The target was the glycine cleavage system H protein of Mycoplasmopsis, a lipoyl carrier in glycine breakdown. The site combined its C-terminal helix and tail, a short helix near the N-terminus, and an intervening loop region.

Target sequence: MKKLIGKFTLEYLDDKYEYVLRLTPDAQDELISIKELKILVKENSVYSTDELFMIIHTAKEEKEFKMPIKASIIKINNSILAKPSLISSVYDDENWIATLKDINKEEYDKLDEFAMWDRYQSLIS

Starting 93-residue minibinder: SEAAERRSVRKVAERARAAREAGAPPALLELDADGRSFSALLLRNGNVVVVSESLNAYKLNEGNEIVIAVPIPSRGERRQFLAELRPIARAMQ

Computed backbone of the complex, before any changes:
Amino acid sequence: MKKLIGKFTLEYLDDKYEYVLRLTPDAQDELISIKELKILVKENSVYSTDELFMIIHTAKEEKEFKMPIKASIIKINNSILAKPSLISSVYDDENWIATLKDINKEEYDKLDEFAMWDRYQSLIS
Amino acid sequence: SEAAERRSVRKVAERARAAREAGAPPALLELDADGRSFSALLLRNGNVVVVSESLNAYKLNEGNEIVIAVPIPSRGERRQFLAELRPIARAMQ
């Protein structure tokens, strides 16, 4: 299950006790012709809400992304660093930005669900 | 208007069925009707999924009746939904 927070989704992985950070489909759609992507945070470090963590240069503009919630960085997706267009992939195994931990569970639980799959199942059945 | 879009959607679904009857392979089709663009997929069970540029999705039964009509909240979600339909179409080939 994915939760919506700002321009991101957070997916809690029960089996790993980790959260996966991704852009929303709308935020992905805004990234036309990505030229350069920089990650400004380090694995095994803690960052607070609103700390700048990523900068994306597109053909038209520079977009800054700030931490949506206080979290520790477990892992950064090296594939996106090598090929920035993957951040806008429709495939979850490609488009993830980072895995996180130490997120306040109560803050996470209060987030709205980001769910298309109920509509998707009804339409295709 | 909603009624106008539903008429276009029924035309699009009929065209998707006609393409398969004429021997076209299963595919997510891009079709124009009444000056508007639609994406359509005929499923194995005979239902058709139609997605409009105006951010609506429809399911039509074998009788060409709209049985589900839902808004898509955003252009990004429309893009993601269409991308998820493509593997389904390929699996039918």

The binder's β-sheet lay against target Ser122 to Ser125, while its second helix ran past target Pro25, Asp29, Val90 and Tyr120. All structures and binding changes were computed, and none was measured experimentally. Each step mutated the binder and was compared with the parent sequence, the best design up to that point.

## Step 1: Leu85

Alanine in place of Leu85 was predicted to weaken binding. This second-helix leucine only grazed target Ile124, yet the variant had no reliable bound pose. The leucine may have supported the binder's own packing.

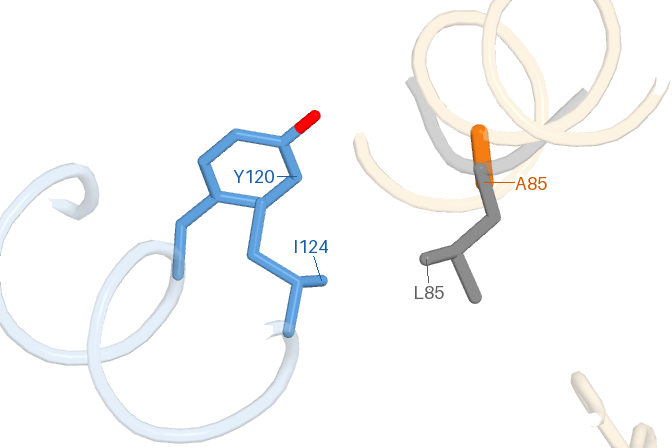
Alanine in place of Leu85 near target Tyr120 and Ile124, with the old side chain gray, the new one orange and target residues blue. Here and below, any dashes link polar atoms that lie close in one sampled model; the text counts only contacts that most of the models share.

## Step 2: Asn45

With tyrosine in place of Asn45, predicted affinity decreased. The loop asparagine had hydrogen-bonded to the backbone of target Ser125. The variant could not be placed confidently, perhaps because a bulky ring could not reproduce that short polar contact.

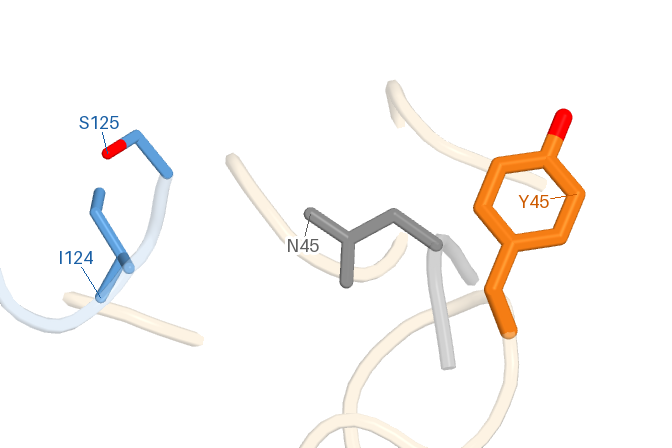
Tyrosine in place of Asn45, beside target Ile124 and Ser125.

## Step 3: Arg79

The variant with histidine in place of Arg79 was predicted to bind worse. From the second helix, arginine had formed a salt bridge with target Asp29 and hydrogen bonds to Gln28 and the Pro25 backbone. Histidine, shorter and mostly uncharged, probably could not sustain this network, and the pose became uncertain.

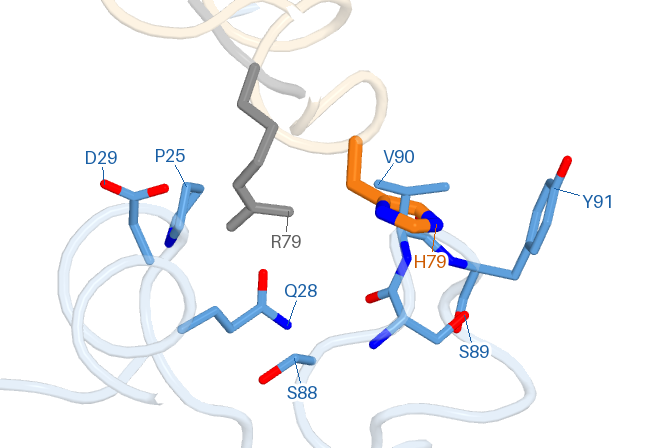
Histidine in place of Arg79, with target Pro25, Gln28, Asp29 and Val90.

## Step 4: Val49 and Phe81

Alanine in place of Val49, together with tyrosine in place of Phe81, was predicted to weaken binding. The strand valine had rested on target Ile124, and the helical phenylalanine on Tyr120 and Leu123. No dependable pose emerged, and either lost bulk or an added hydroxyl could have disturbed this hydrophobic patch.

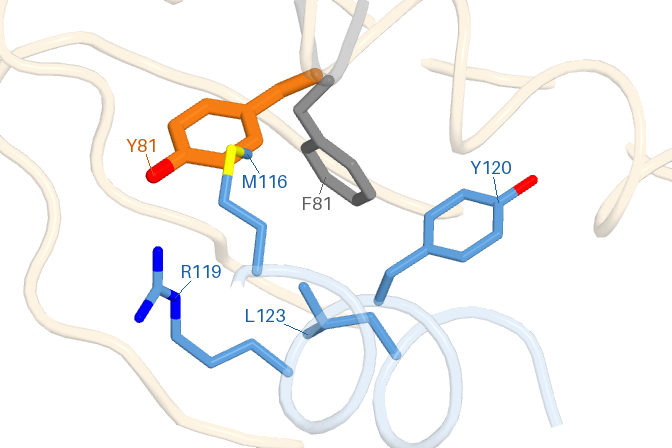
Tyrosine in place of Phe81, near target Tyr120 and Leu123.

## Step 5: Ile68 and Gln80

Predicted affinity increased greatly with valine in place of Ile68 and histidine in place of Gln80. The strand valine kept target Leu123 but lost Ser122. The helical histidine still lay against target Pro25 and Val90, added Met116, and exchanged a hydrogen bond to the Val90 backbone for one to Gln28. Binder Arg79 also gained a bond to the target Ser88 backbone. The ring plausibly suited this partly polar patch, although the mutations were not separated. Both were carried forward.

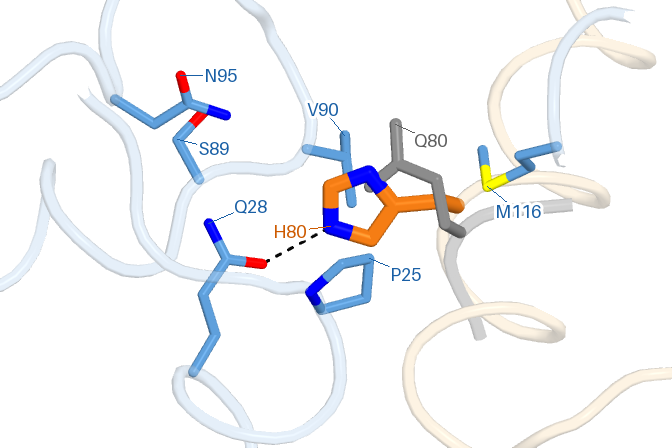
Histidine in place of Gln80, among target Pro25, Gln28, Val90 and Met116.

## Step 6: Ser74, Phe81, Ala83 and Leu85

Asparagine in place of Ser74, with methionine in place of each of Phe81, Ala83 and Leu85, was predicted to weaken binding greatly. The loop serine had hydrogen-bonded to target Asp26, and the helical residues had met Tyr120, Leu123, Val90 and, marginally, Ile124. With no trustworthy pose, the cause remained unassigned.

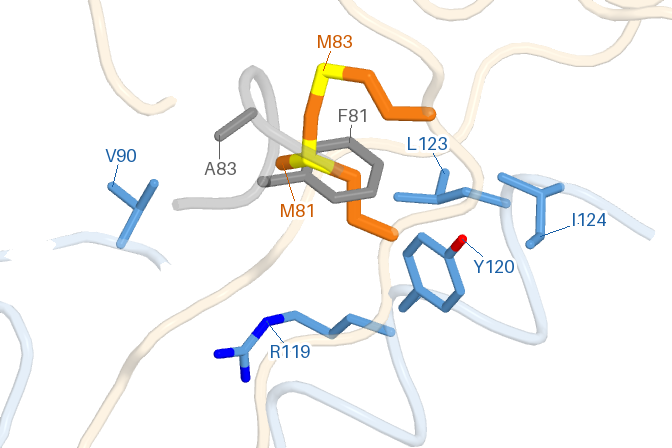
Methionine in place of Phe81 and Ala83, near target Val90, Tyr120 and Leu123.

## Step 7: Val9, Glu14, Glu77 and Pro87

This variant carried alanine in place of Val9, arginine in place of Glu14, methionine in place of Glu77 and aspartate in place of Pro87, and was predicted to bind better. The first two, in the first helix, made no stable target contact. In the second helix, Met77 kept target Pro25 and Phe114 but lost Met116 and the Arg119 salt bridge, while Asp87 brushed Tyr91.

Binder Phe81 gained target Trp117 and Ile124, whereas binder Pro73 and Glu84 lost their packing on Arg119 and Tyr120, respectively. Better hydrophobic packing may have outweighed the losses, but no single mutation could be credited. All four were kept.

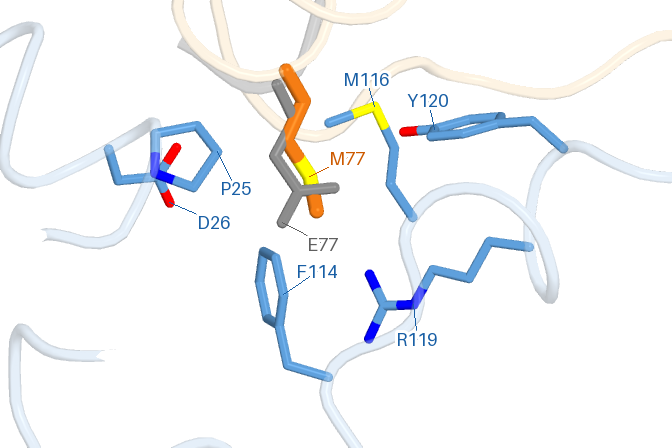
Methionine in place of Glu77, with target Pro25, Phe114, Met116 and Arg119.

## Step 8: His80

Valine in place of His80 decreased predicted affinity. It still touched target Pro25 and Met116 but lost Val90 and the hydrogen bond to Gln28, suggesting that this helical position needed both reach and polarity.

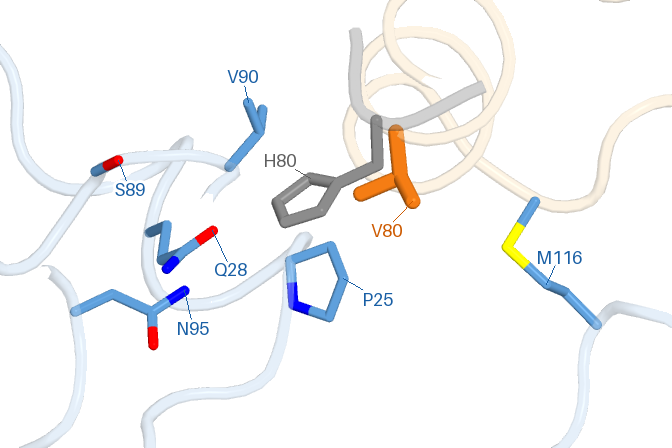
Valine in place of His80, among target Pro25, Gln28, Val90 and Met116.

## Step 9: Ser74 and Leu85

Binding was predicted to weaken with glutamine in place of Ser74 and phenylalanine in place of Leu85. Glutamine bonded to the backbone of target Asp26 and reached Phe114, and phenylalanine packed against Ile124. Despite further new contacts, binder Asn45 and Asn47 lost their bonds to target Ser125, and binder Ala57 left Leu123. The larger residues may have shifted the sheet on the target's tail.

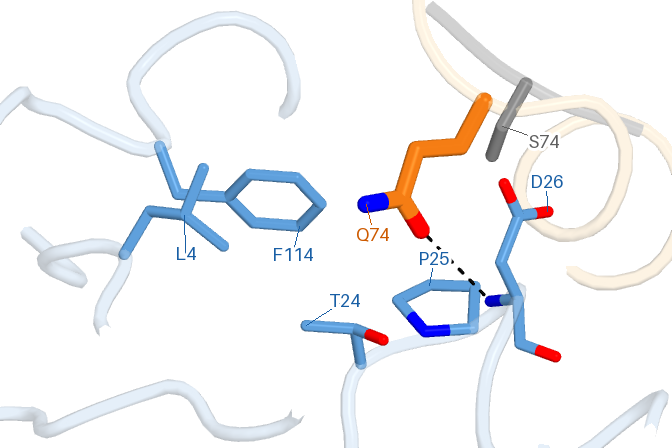
Glutamine in place of Ser74, near target Asp26 and Phe114.

## Step 10: Ala83

With isoleucine in place of Ala83, the binder was predicted to bind far worse. The helical alanine had sat against target Val90. The variant had no confident placement, consistent with too little room for a branched side chain.

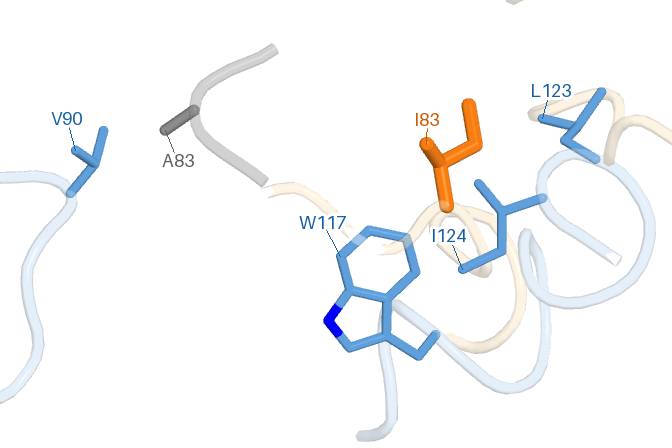
Isoleucine in place of Ala83, near target Val90 and Trp117.

## Step 11: Pro73

Glycine in place of Pro73 was predicted to strengthen binding. Both loop residues only skimmed target Tyr120, so their contacts did not explain the gain. Binder His80 newly reached target Trp117, possibly because a more flexible loop let the helix settle. Gly73 joined the parent sequence.

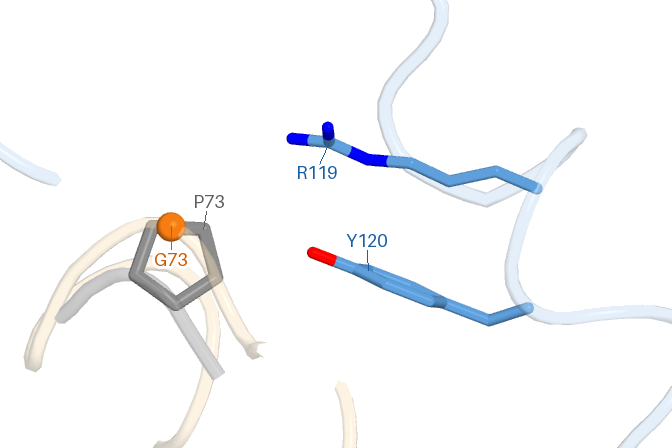
Glycine in place of Pro73, beside target Arg119 and Tyr120.

## Step 12: Tyr58, Lys59, Arg75 and Phe81

Histidine in place of Tyr58, arginine in place of Lys59, alanine in place of Arg75 and leucine in place of Phe81 together decreased predicted affinity sharply. On the sheet, position 58 lost a faint contact with target Leu123, and position 59 lost Leu123 and its backbone hydrogen bonds to Ser122 and Ser125. On the helix, Ala75 lacked the salt bridge to target Asp29, and Leu81 retained only Trp117. Binder Leu43, Asn45 and Ala57 also disengaged from the target's C-terminus, a loss not traceable to one mutation.

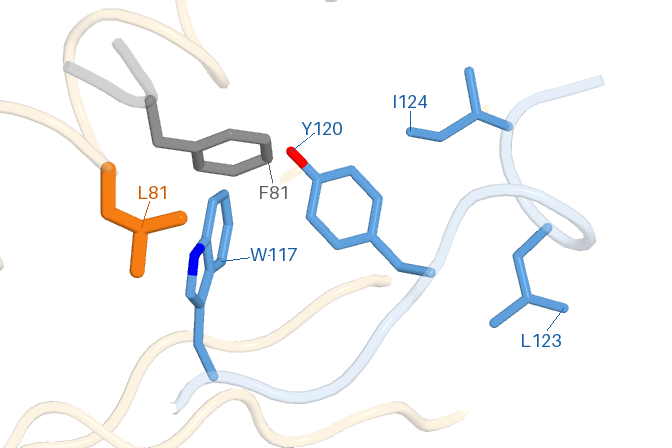
Leucine in place of Phe81, with target Trp117, Tyr120, Leu123 and Ile124.

## Step 13: Lys59

Serine in place of Lys59 lowered predicted affinity. This strand position still packed against target Leu123, but a hydrogen bond to that residue's backbone replaced those to Ser122 and Ser125. Lysine's long, positive side chain probably better suited the exposed carbonyls at the helix end.

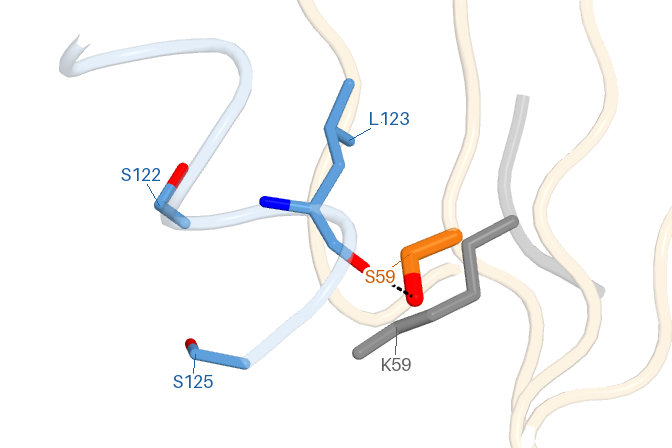
Serine in place of Lys59, with target Ser122, Leu123 and Ser125.

## Step 14: Ala83

Valine in place of Ala83 was predicted to weaken binding severely, leaving no reliable pose. As with isoleucine, added bulk seemed to crowd target Val90, and β-branching may also have strained the binder's helix.

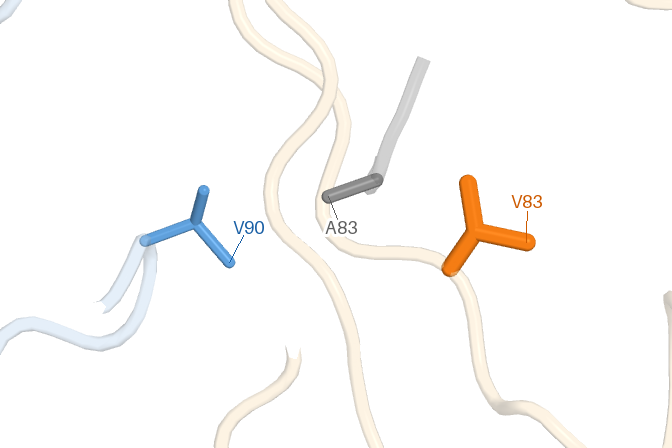
Valine in place of Ala83, next to target Val90.

## Step 15: Lys59

The variant with leucine in place of Lys59 was predicted to bind much worse. Leucine touched target Leu123 but could not hydrogen-bond, and binder Ala57 lost its Leu123 contact. The milder penalty for serine suggested that polar bonding mattered more here than hydrophobic bulk.

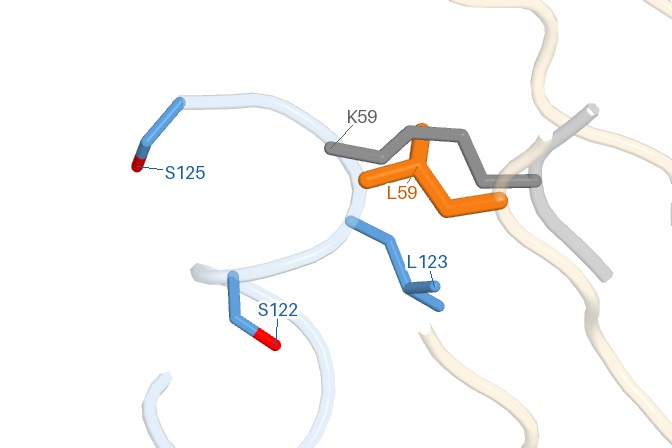
Leucine in place of Lys59, with target Ser122, Leu123 and Ser125.

## Step 16: Ser74 and Ala83

Predicted affinity fell steeply with tryptophan in place of Ser74 and valine in place of Ala83. The original residues had met target Asp26 and Val90, respectively, and the variant's pose was uncertain. Valine alone had been similarly damaging, so tryptophan's effect remained unknown.

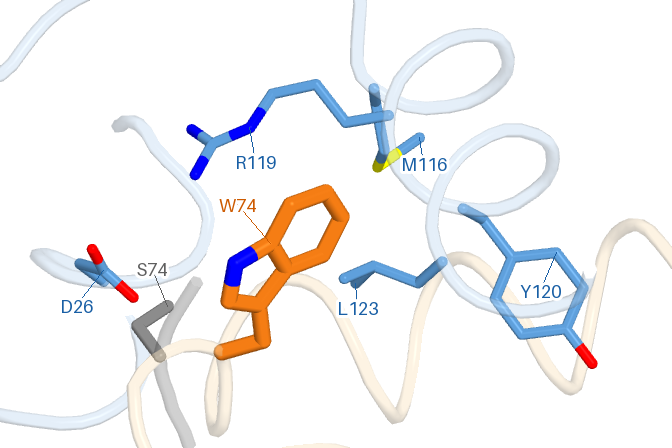
Tryptophan in place of Ser74, near target Asp26, Met116 and Arg119.

## Step 17: Glu84

Lysine in place of Glu84 increased predicted affinity. The helical glutamate had made no persistent target contact, whereas lysine packed against target Trp117. Its methylene chain and positive charge plausibly suited the indole ring. The mutation was retained.

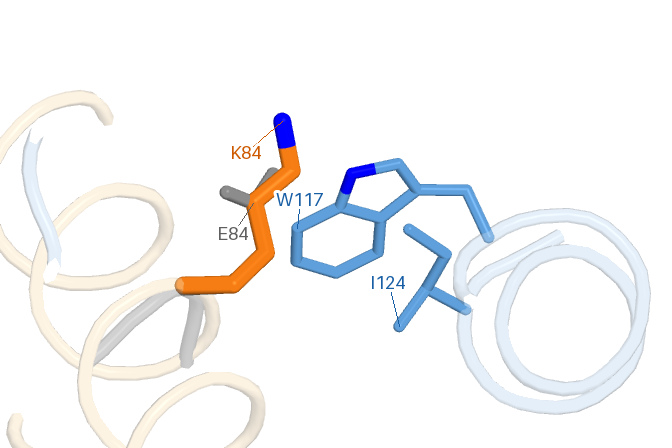
Lysine in place of Glu84, near target Trp117 and Ile124.

## Design requirements

The best design combined the mutations of steps 5, 7, 11 and 17. It had a confidently modelled interface and was predicted to bind far better than the starting design.

Final sequence: SEAAERRSARKVARRARAAREAGAPPALLELDADGRSFSALLLRNGNVVVVSESLNAYKLNEGNEIVVAVPIGSRGMRRHFLAKLRDIARAMQ

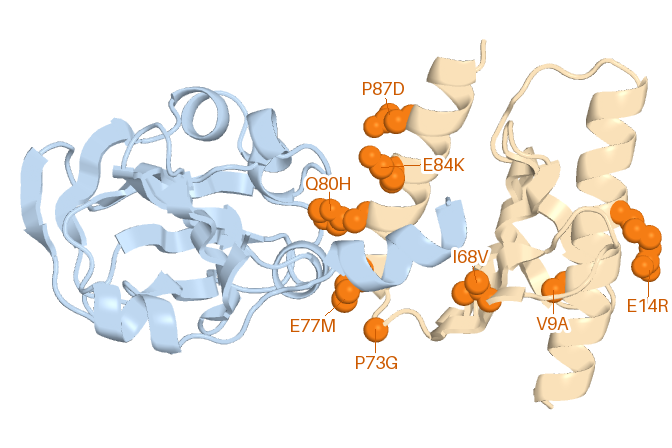
The final complex, with the target pale blue, the binder pale orange and side chains differing from the start as orange spheres.

At the target's C-terminus, the predictions favored a hydrophobic surface around Leu123 and Ile124, supplied by binder Leu43, Val49, Ala57, Val68, Val70, Phe81 and Ile88. Hydrogen-bond donors, binder Asn45 and Lys59, held the exposed target backbone beside it.

Along the binder's second helix, they favored a long cation at position 79 for target Asp29, a polar ring at 80 for Gln28 and Val90, a small residue at 83, and lysine at 84 against Trp117. Glycine was preferred to proline at loop position 73. Binder Met77 against target Pro25 and Asp87 against Tyr91 were supported only as part of a combination.

The predictions argued most strongly against larger or branched residues at binder position 83 and a nonpolar residue at 59. They also disfavored tyrosine at 45, histidine at 79, valine at 80 and alanine at 85.